Scientist: The surface I want a nanobody to hold is built from helices, and it mixes greasy and aromatic side chains with acids, a few bases and a histidine. A binder must cover the greasy parts without stranding charges or burying polar groups unpaired. The target is a DUF4296 domain-containing protein from Catalimonadaceae.
Target sequence: MRNLVIYFLIICFTGFACNTPDELIQRPANLLSKKQMTSLLIDLHLAEAKMSYTNVRSADSLEMLYRNYEYAIFEEHGVTDSAYFRSYEYYLDHMEQMEEIYTAVVDSFSVMNSQEKAKDLEIANR
Starting nanobody, the first parent sequence: QVQLQESGGGLVQAGGSLRLSCAASGSSSSIIRGGWYRQAPGKQREFVAISLGFRTKYAGSVKGRFTISRDNAKNTVYLQMNSLEPEDTAVYYCNVFIGRKFYWGQGTQVTVSA

Colleague: Everything I say about structure or binding comes from computed models and their interface scores, not from measurement. Residues are numbered straight along each chain, not by an antibody scheme. In the starting model, the binder's F102, in CDR3, lies against the target's L92, M95, M98 and Y102. F54, in CDR2, covers E48, M51, L62 and Y66, while R33, in CDR1, pairs with E48.

Scientist: Start in CDR3. Is F97->T bad news for binding?

Colleague: Yes, binding is predicted to suffer, so the parent sequence stays. F97 rests against the target's Y102. The model doesn't place T97 reliably, so its new contacts can't be read; a likely reason is that threonine is smaller and has no aromatic ring to offer.

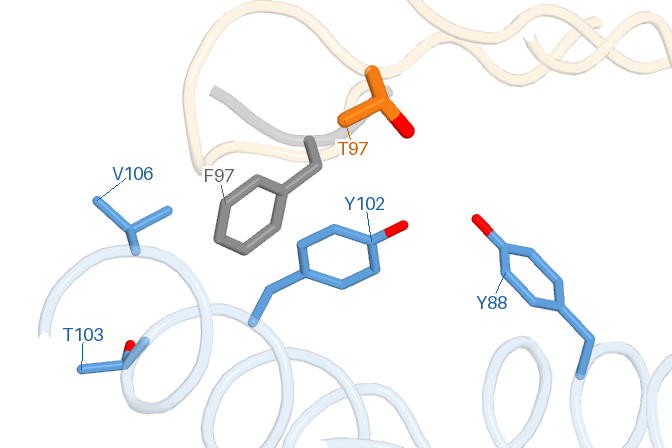
F97->T near the target's Y88, Y102, T103 and V106, with the old side chain gray, the new one orange and the target's residues blue. Throughout, dashed lines are the polar contacts of just the one model drawn; a bond that most other predictions lack is treated as absent in the text.

Scientist: Explain how F102->R, also in CDR3, changes binding to the target.

Colleague: It is predicted to erode binding, and the parent sequence stays. F102 covers the target's L92, M95, M98 and Y102. Arginine's pose is uncertain, but a charge is probably a poor substitute for an aromatic ring on such a greasy patch.

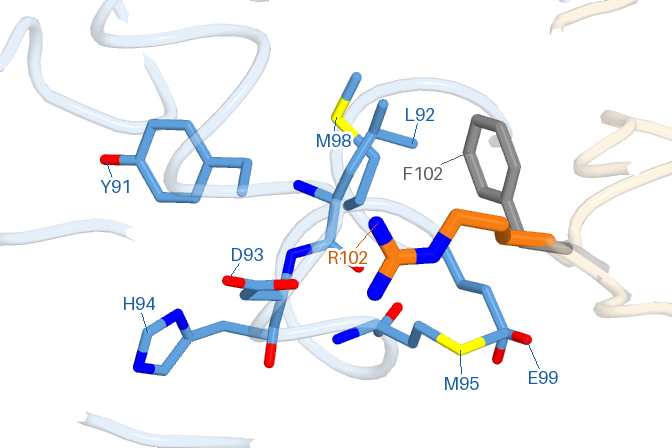
F102->R laid onto the earlier design's pose, near the target's L92, M95, M98 and E99.

Scientist: Suppose R33->A, R100->K and F102->D were introduced together. What would happen to binding?

Colleague: It would probably weaken, so the parent sequence is kept. R33 hydrogen-bonds to the target's H45 and pairs with E48, R100 pairs with D107, and F102 covers the greasy patch. None of the replacements is placed confidently. Alanine can't replace R33's charge, and aspartate is a poor match for F102's surroundings, but this step can't divide the blame.

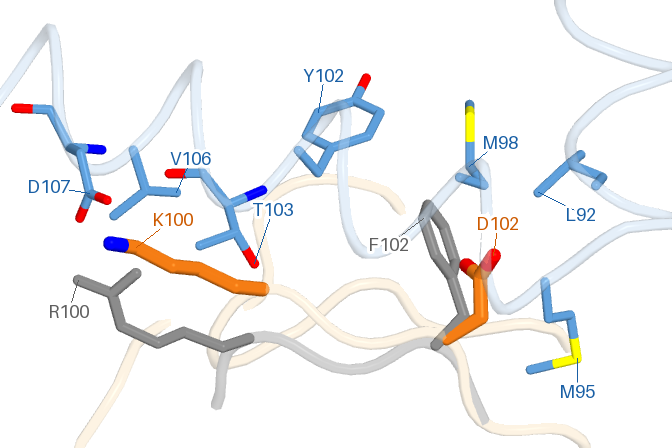
F102->D and R100->K laid onto the earlier design's pose, near the target's M95, Y102, V106 and D107.

Scientist: Is N95->W, in CDR3, bad news for binding?

Colleague: No, good news: predicted binding rises by a large margin, and W95 joins the parent sequence. N95 only just reaches the target's L92, whereas W95 lies against both Y88 and L92. The gain probably comes from a broad aromatic surface replacing a small polar one.

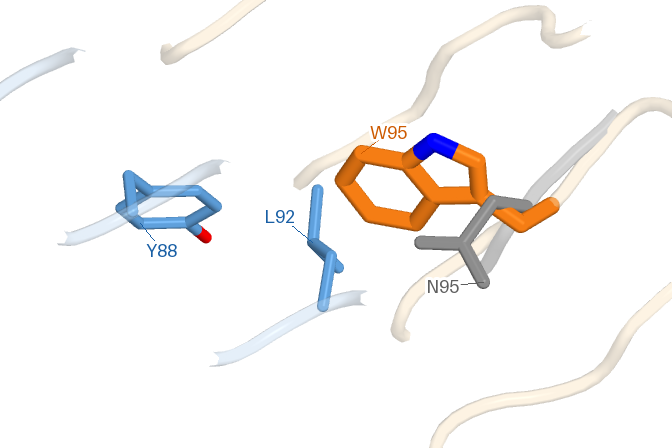
N95->W beside the target's Y88 and L92.

Scientist: Explain how L52->V and K57->R, both in CDR2, change binding when combined with F97->V.

Colleague: Together they are predicted to erode binding, so the parent sequence stays. L52 touches the target's Y84, F85 and Y88; the shorter V52 keeps only Y88. K57 gives up its salt bridge to D81, and R57 pairs with E89 instead but sits near R86, a like charge. V97 still touches Y102. The whole pose shifts, so no single mutation can be blamed.

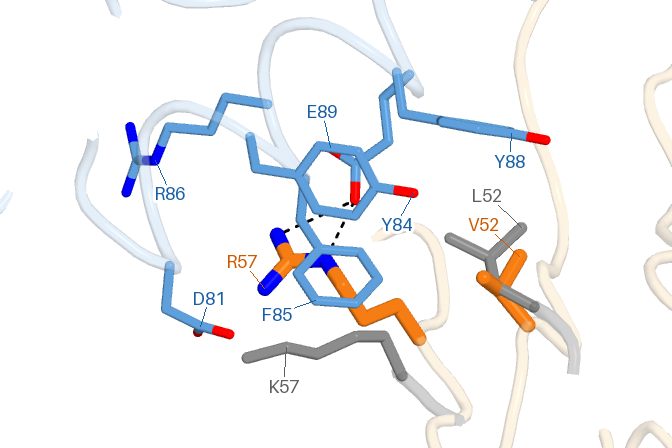
L52->V and K57->R near the target's D81, Y84, R86, Y88 and E89.

Scientist: Suppose F102->W were introduced into the binder. What would happen to its binding?

Colleague: Probably little change at all, by the prediction, and the parent sequence stays. W102 meets the same four target residues as F102: L92, M95, M98 and Y102. Either large aromatic seems to suit this patch.

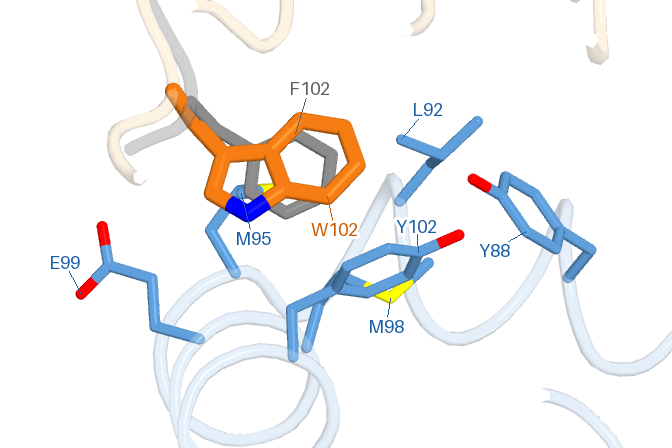
F102->W near the target's L92, M95, M98 and Y102.

Scientist: Is R100->Q, in CDR3, bad news for binding?

Colleague: No, it's neutral news in the prediction, and the parent sequence stays. R100 lies against the target's V106 and pairs with D107. Q100 keeps V106 but, being uncharged, loses the salt bridge, which therefore seems to add little here.

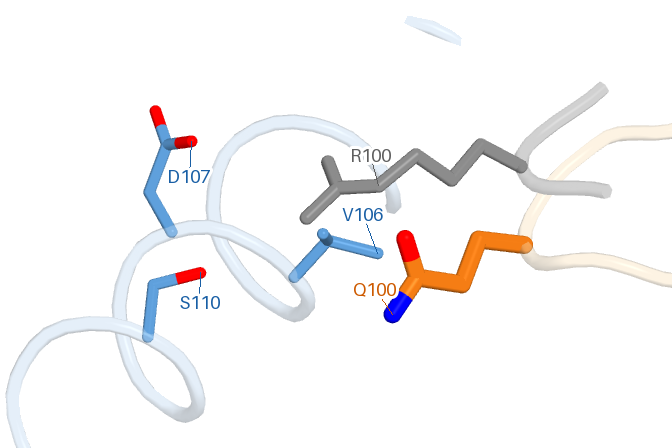
R100->Q near the target's V106, D107 and S110.

Scientist: Explain how F102->S changes binding to the target.

Colleague: It is expected to erode binding, so F102 stays in the parent sequence. S102 gains hydrogen bonds to the target's E99, through both its side chain and its backbone, but of F102's four partners it keeps only M95. Those polar bonds probably don't repay the lost greasy cover.

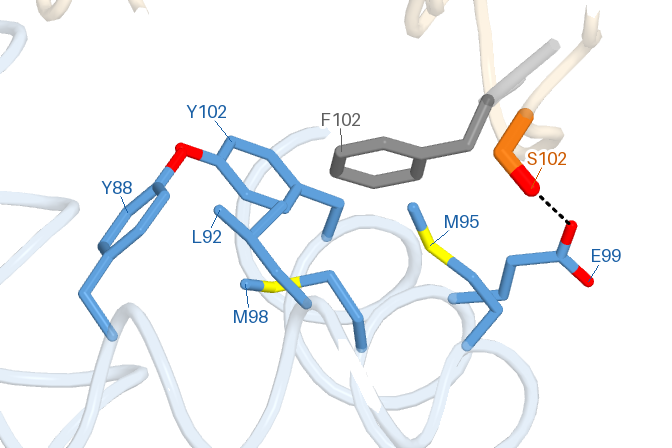
F102->S near the target's L92, M95, M98, E99 and Y102.

Scientist: Suppose L52->M, W95->E and F102->Q were introduced together. What would happen to binding?

Colleague: It would probably weaken, and the parent sequence stays. M52 moves to the target's L44 and H45, while E95 and Q102 hold no lasting contact. The pose shifts, and R33 loses its links to H45 and E48. Removing two aromatics from a greasy area likely hurts, though the step can't separate the three mutations.

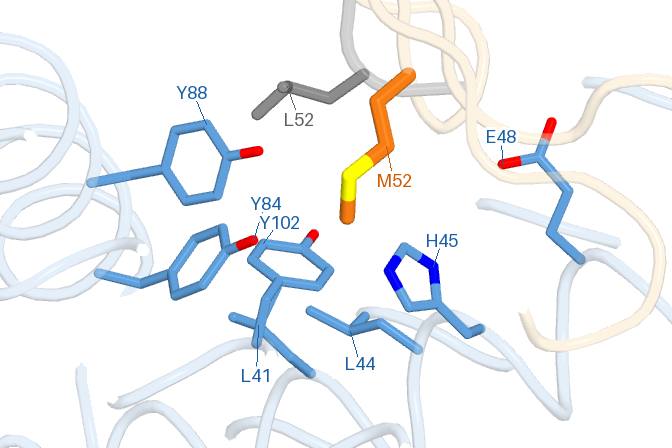
L52->M near the target's L44, H45, Y84 and Y88.

Scientist: Are L52->N, F54->W and F97->M bad news for binding?

Colleague: Yes, predicted binding suffers badly, and the parent sequence is kept. N52 hydrogen-bonds to the target's E48 but leaves Y84, F85 and Y88. W54 still covers E48, M51 and Y66, and M97 still touches Y102. Putting a polar side chain among aromatics is a plausible cause, but the three mutations came together.

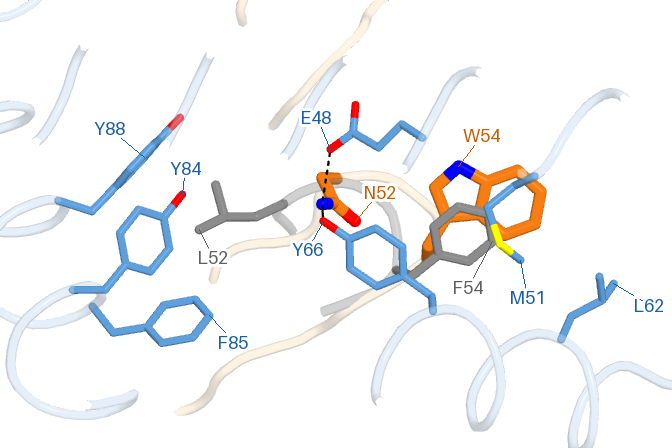
F54->W and L52->N near the target's E48, M51, Y66, Y84 and Y88.

Scientist: Explain how F54->S, on its own in CDR2, changes binding to the target.

Colleague: It is predicted to erode binding severely, so F54 stays in the parent sequence. F54 covers the target's E48, M51 and Y66, while S54 reaches only Y66. The small polar side chain probably leaves too much greasy surface uncovered.

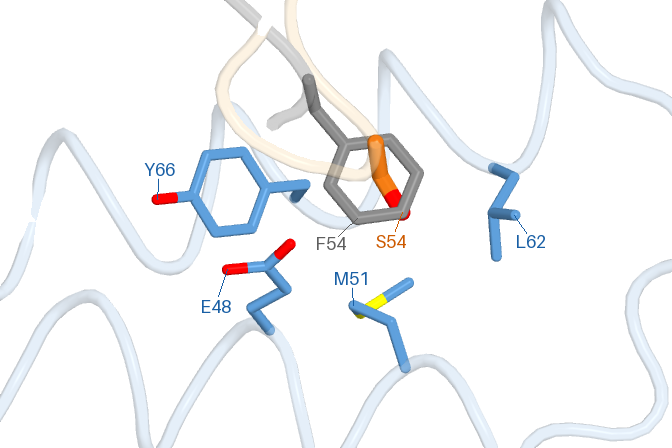
F54->S near the target's E48, M51, L62 and Y66.

Scientist: Suppose F54->K were introduced into the binder. What would happen to its binding?

Colleague: It would probably weaken, and by a wide margin; the parent sequence stays. K54 makes only slight contact with the target's E48 and M51 and forms no salt bridge to that glutamate. As with serine, the likely cost is the lost aromatic surface.

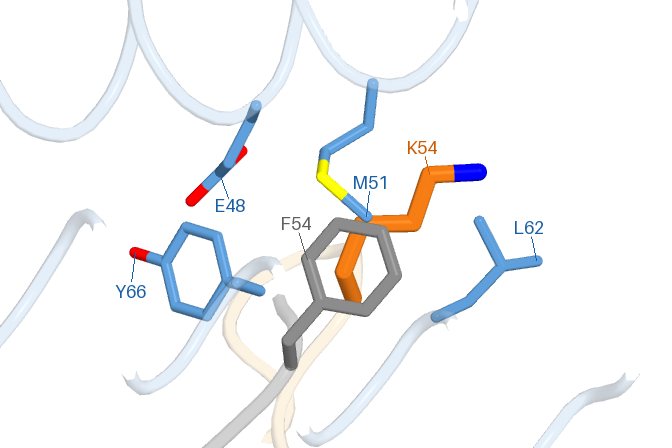
F54->K near the target's E48, M51, L62 and Y66.

Scientist: Is F97->I bad news for binding?

Colleague: Yes, binding is predicted to suffer, so the parent sequence keeps F97. Yet I97 still touches the target's Y102, and I32 even gains a contact with H45. The listed contacts don't explain the drop; the missing ring may matter.

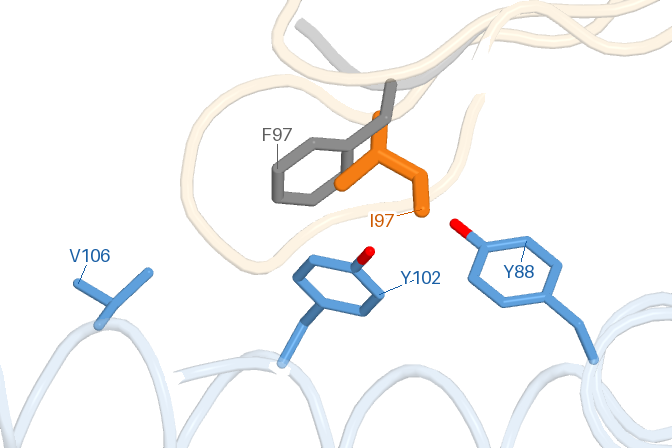
F97->I near the target's Y88, Y102 and V106.

Scientist: Explain how I32->Q, in CDR1, changes binding to the target.

Colleague: It is predicted to boost binding, a plain gain, and Q32 enters the parent sequence. I32 only grazes the target's H45, and Q32 makes no steady contact at first. Nearby, R33 gains a hydrogen bond to Y102, while I50 loses touch with Y88. These contacts hardly account for the gain.

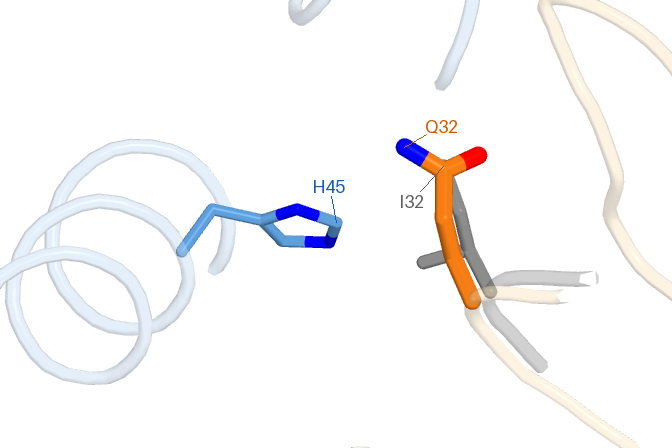
I32->Q beside the target's H45.

Scientist: Suppose R55->S and K57->L, in CDR2, were introduced with F102->W. What would happen to binding?

Colleague: It would likely improve, again plainly, and all three join the parent sequence. R55 pairs with the target's E70 and D81 but sits near R67, a like charge; S55 hydrogen-bonds to R67 instead. K57 gives up its salt bridge to D81, and L57 lies against Y88, E89 and L92. W102 keeps only Y102. The pose shifts, and Q32 now hydrogen-bonds to H45. Better greasy cover from L57 may help, but the credit can't be divided.

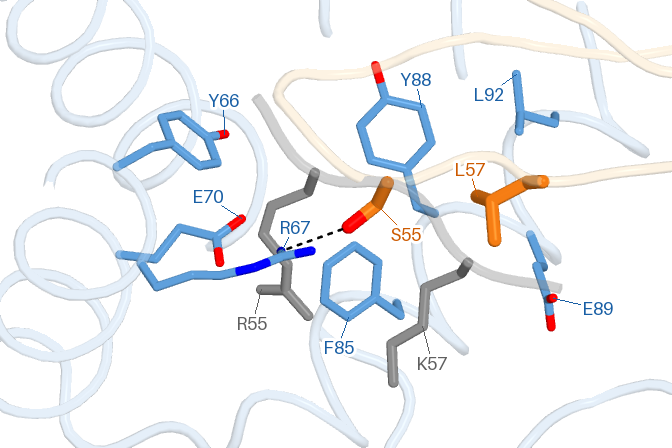
R55->S and K57->L near the target's R67, E70, F85, Y88 and L92.

Scientist: Are S55->F, R100->S and K101->T bad news for binding?

Colleague: Yes, predicted binding suffers badly, so the parent sequence stays. F55 touches the target's R67 and F85 but loses the hydrogen bond to R67. R100 had been lying against F109 and hydrogen-bonding to N113; S100 is probably too short to do either. T101 holds no steady contact. The mutations can't be judged separately.

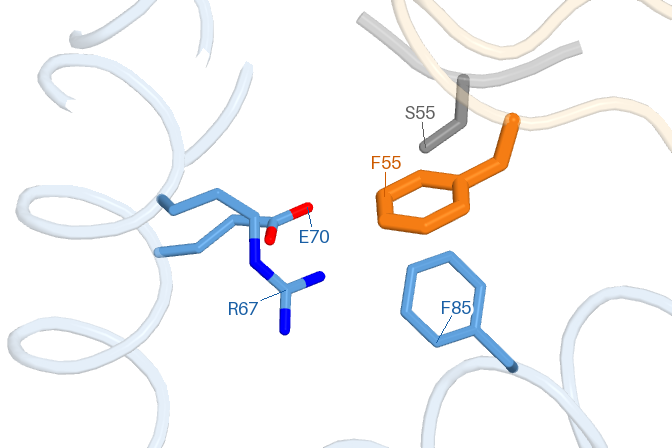
S55->F near the target's R67, E70 and F85.

Scientist: Explain how I50->F, in CDR2, changes binding to the target.

Colleague: It is predicted to erode binding severely, and I50 remains in the parent sequence. I50 lies against the target's Y88 and L92. F50 has no reliable pose, so its contacts can't be read; the larger ring may simply not fit.

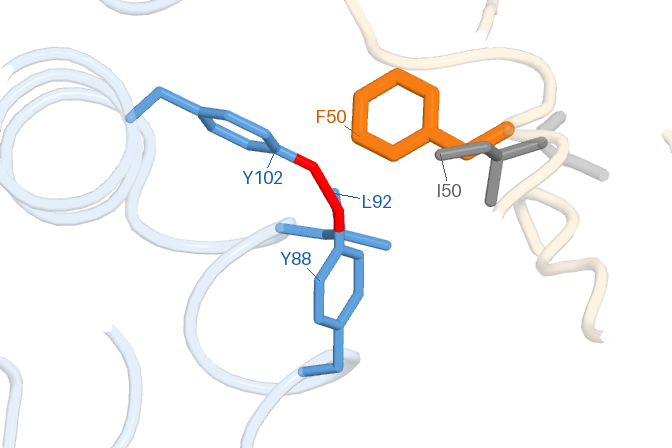
I50->F near the target's Y88, L92 and Y102.

Scientist: Suppose R100->K were introduced by itself. What would happen to binding?

Colleague: Probably little change at all, by the prediction, and the parent sequence stays. K100 keeps both the contact with the target's F109 and the hydrogen bond to N113. Another long, positively charged side chain seems to serve equally well.

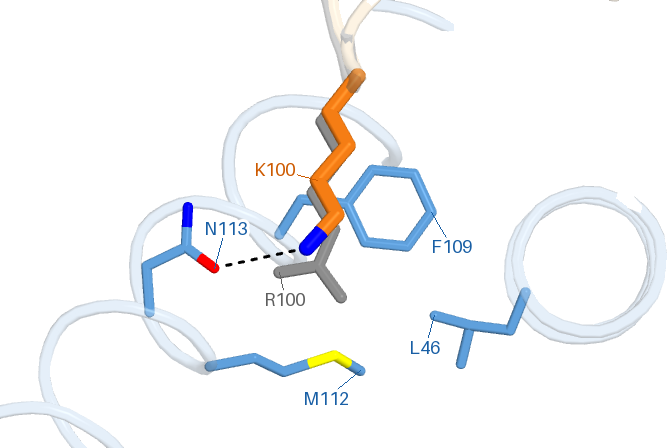
R100->K near the target's L46, F109, M112 and N113.

Scientist: Is I50->W bad news for binding?

Colleague: Yes, predicted binding suffers badly, and the parent sequence stays. W50 keeps the target's Y88 and L92 and adds E89, yet the pose shifts and Q32 loses its bonds to H45. Bulk is again the likely problem, since more contact here doesn't help.

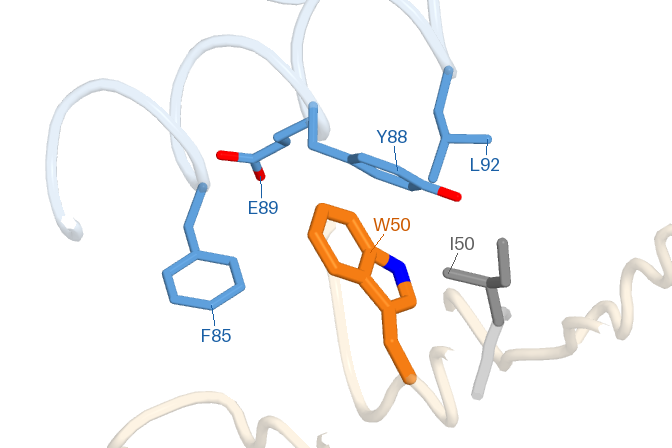
I50->W near the target's F85, Y88, E89 and L92.

Scientist: So which design is the overall best, and what does it teach?

Colleague: It is the parent sequence carrying I32->Q, R55->S, K57->L, N95->W and F102->W, predicted to bind far better than the starting nanobody.
Best design: QVQLQESGGGLVQAGGSLRLSCAASGSSSSIQRGGWYRQAPGKQREFVAISLGFSTLYAGSVKGRFTISRDNAKNTVYLQMNSLEPEDTAVYYCWVFIGRKWYWGQGTQVTVSA

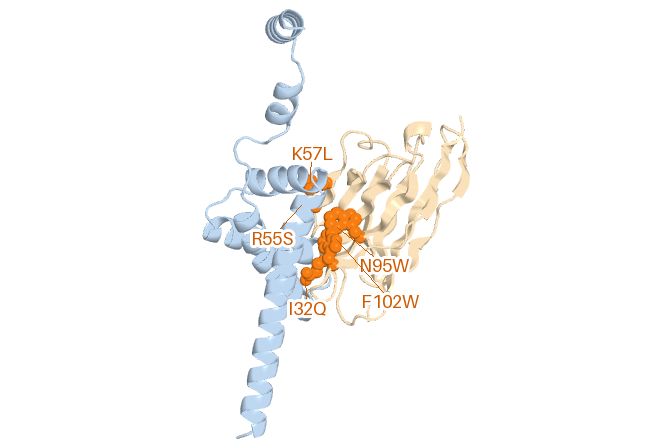
The whole final complex, with the target pale blue, the binder pale orange and the side chains that differ from the start shown as orange spheres.

Scientist: What does this target want from a binder?

Colleague: The predictions favor aromatic side chains at three positions. W95 belongs against the target's L92, and F54 over the patch around L62 and Y66, where serine and lysine both fail badly. At 102, phenylalanine and tryptophan score alike, while arginine and serine lose. Keep F97 too: threonine and isoleucine each do worse, though the contacts don't fully say why.

Beside Y88 and L92, I50 should stay medium-sized and greasy, because both larger aromatics are heavily penalized. L52 is best left alone, though it was only ever changed alongside other mutations. L57 and S55 look favorable, but they arrived together with W102, so their separate worth is unknown.

Polar groups suit the edges. Glutamine is favored at 32, near H45, and R33 is worth keeping for its pairing with E48, although its one replacement was part of a group. Position 100 tolerates lysine, and it tolerated glutamine in an earlier parent sequence. What to avoid is a charged or small polar side chain where an aromatic covers greasy surface, and extra bulk at 50.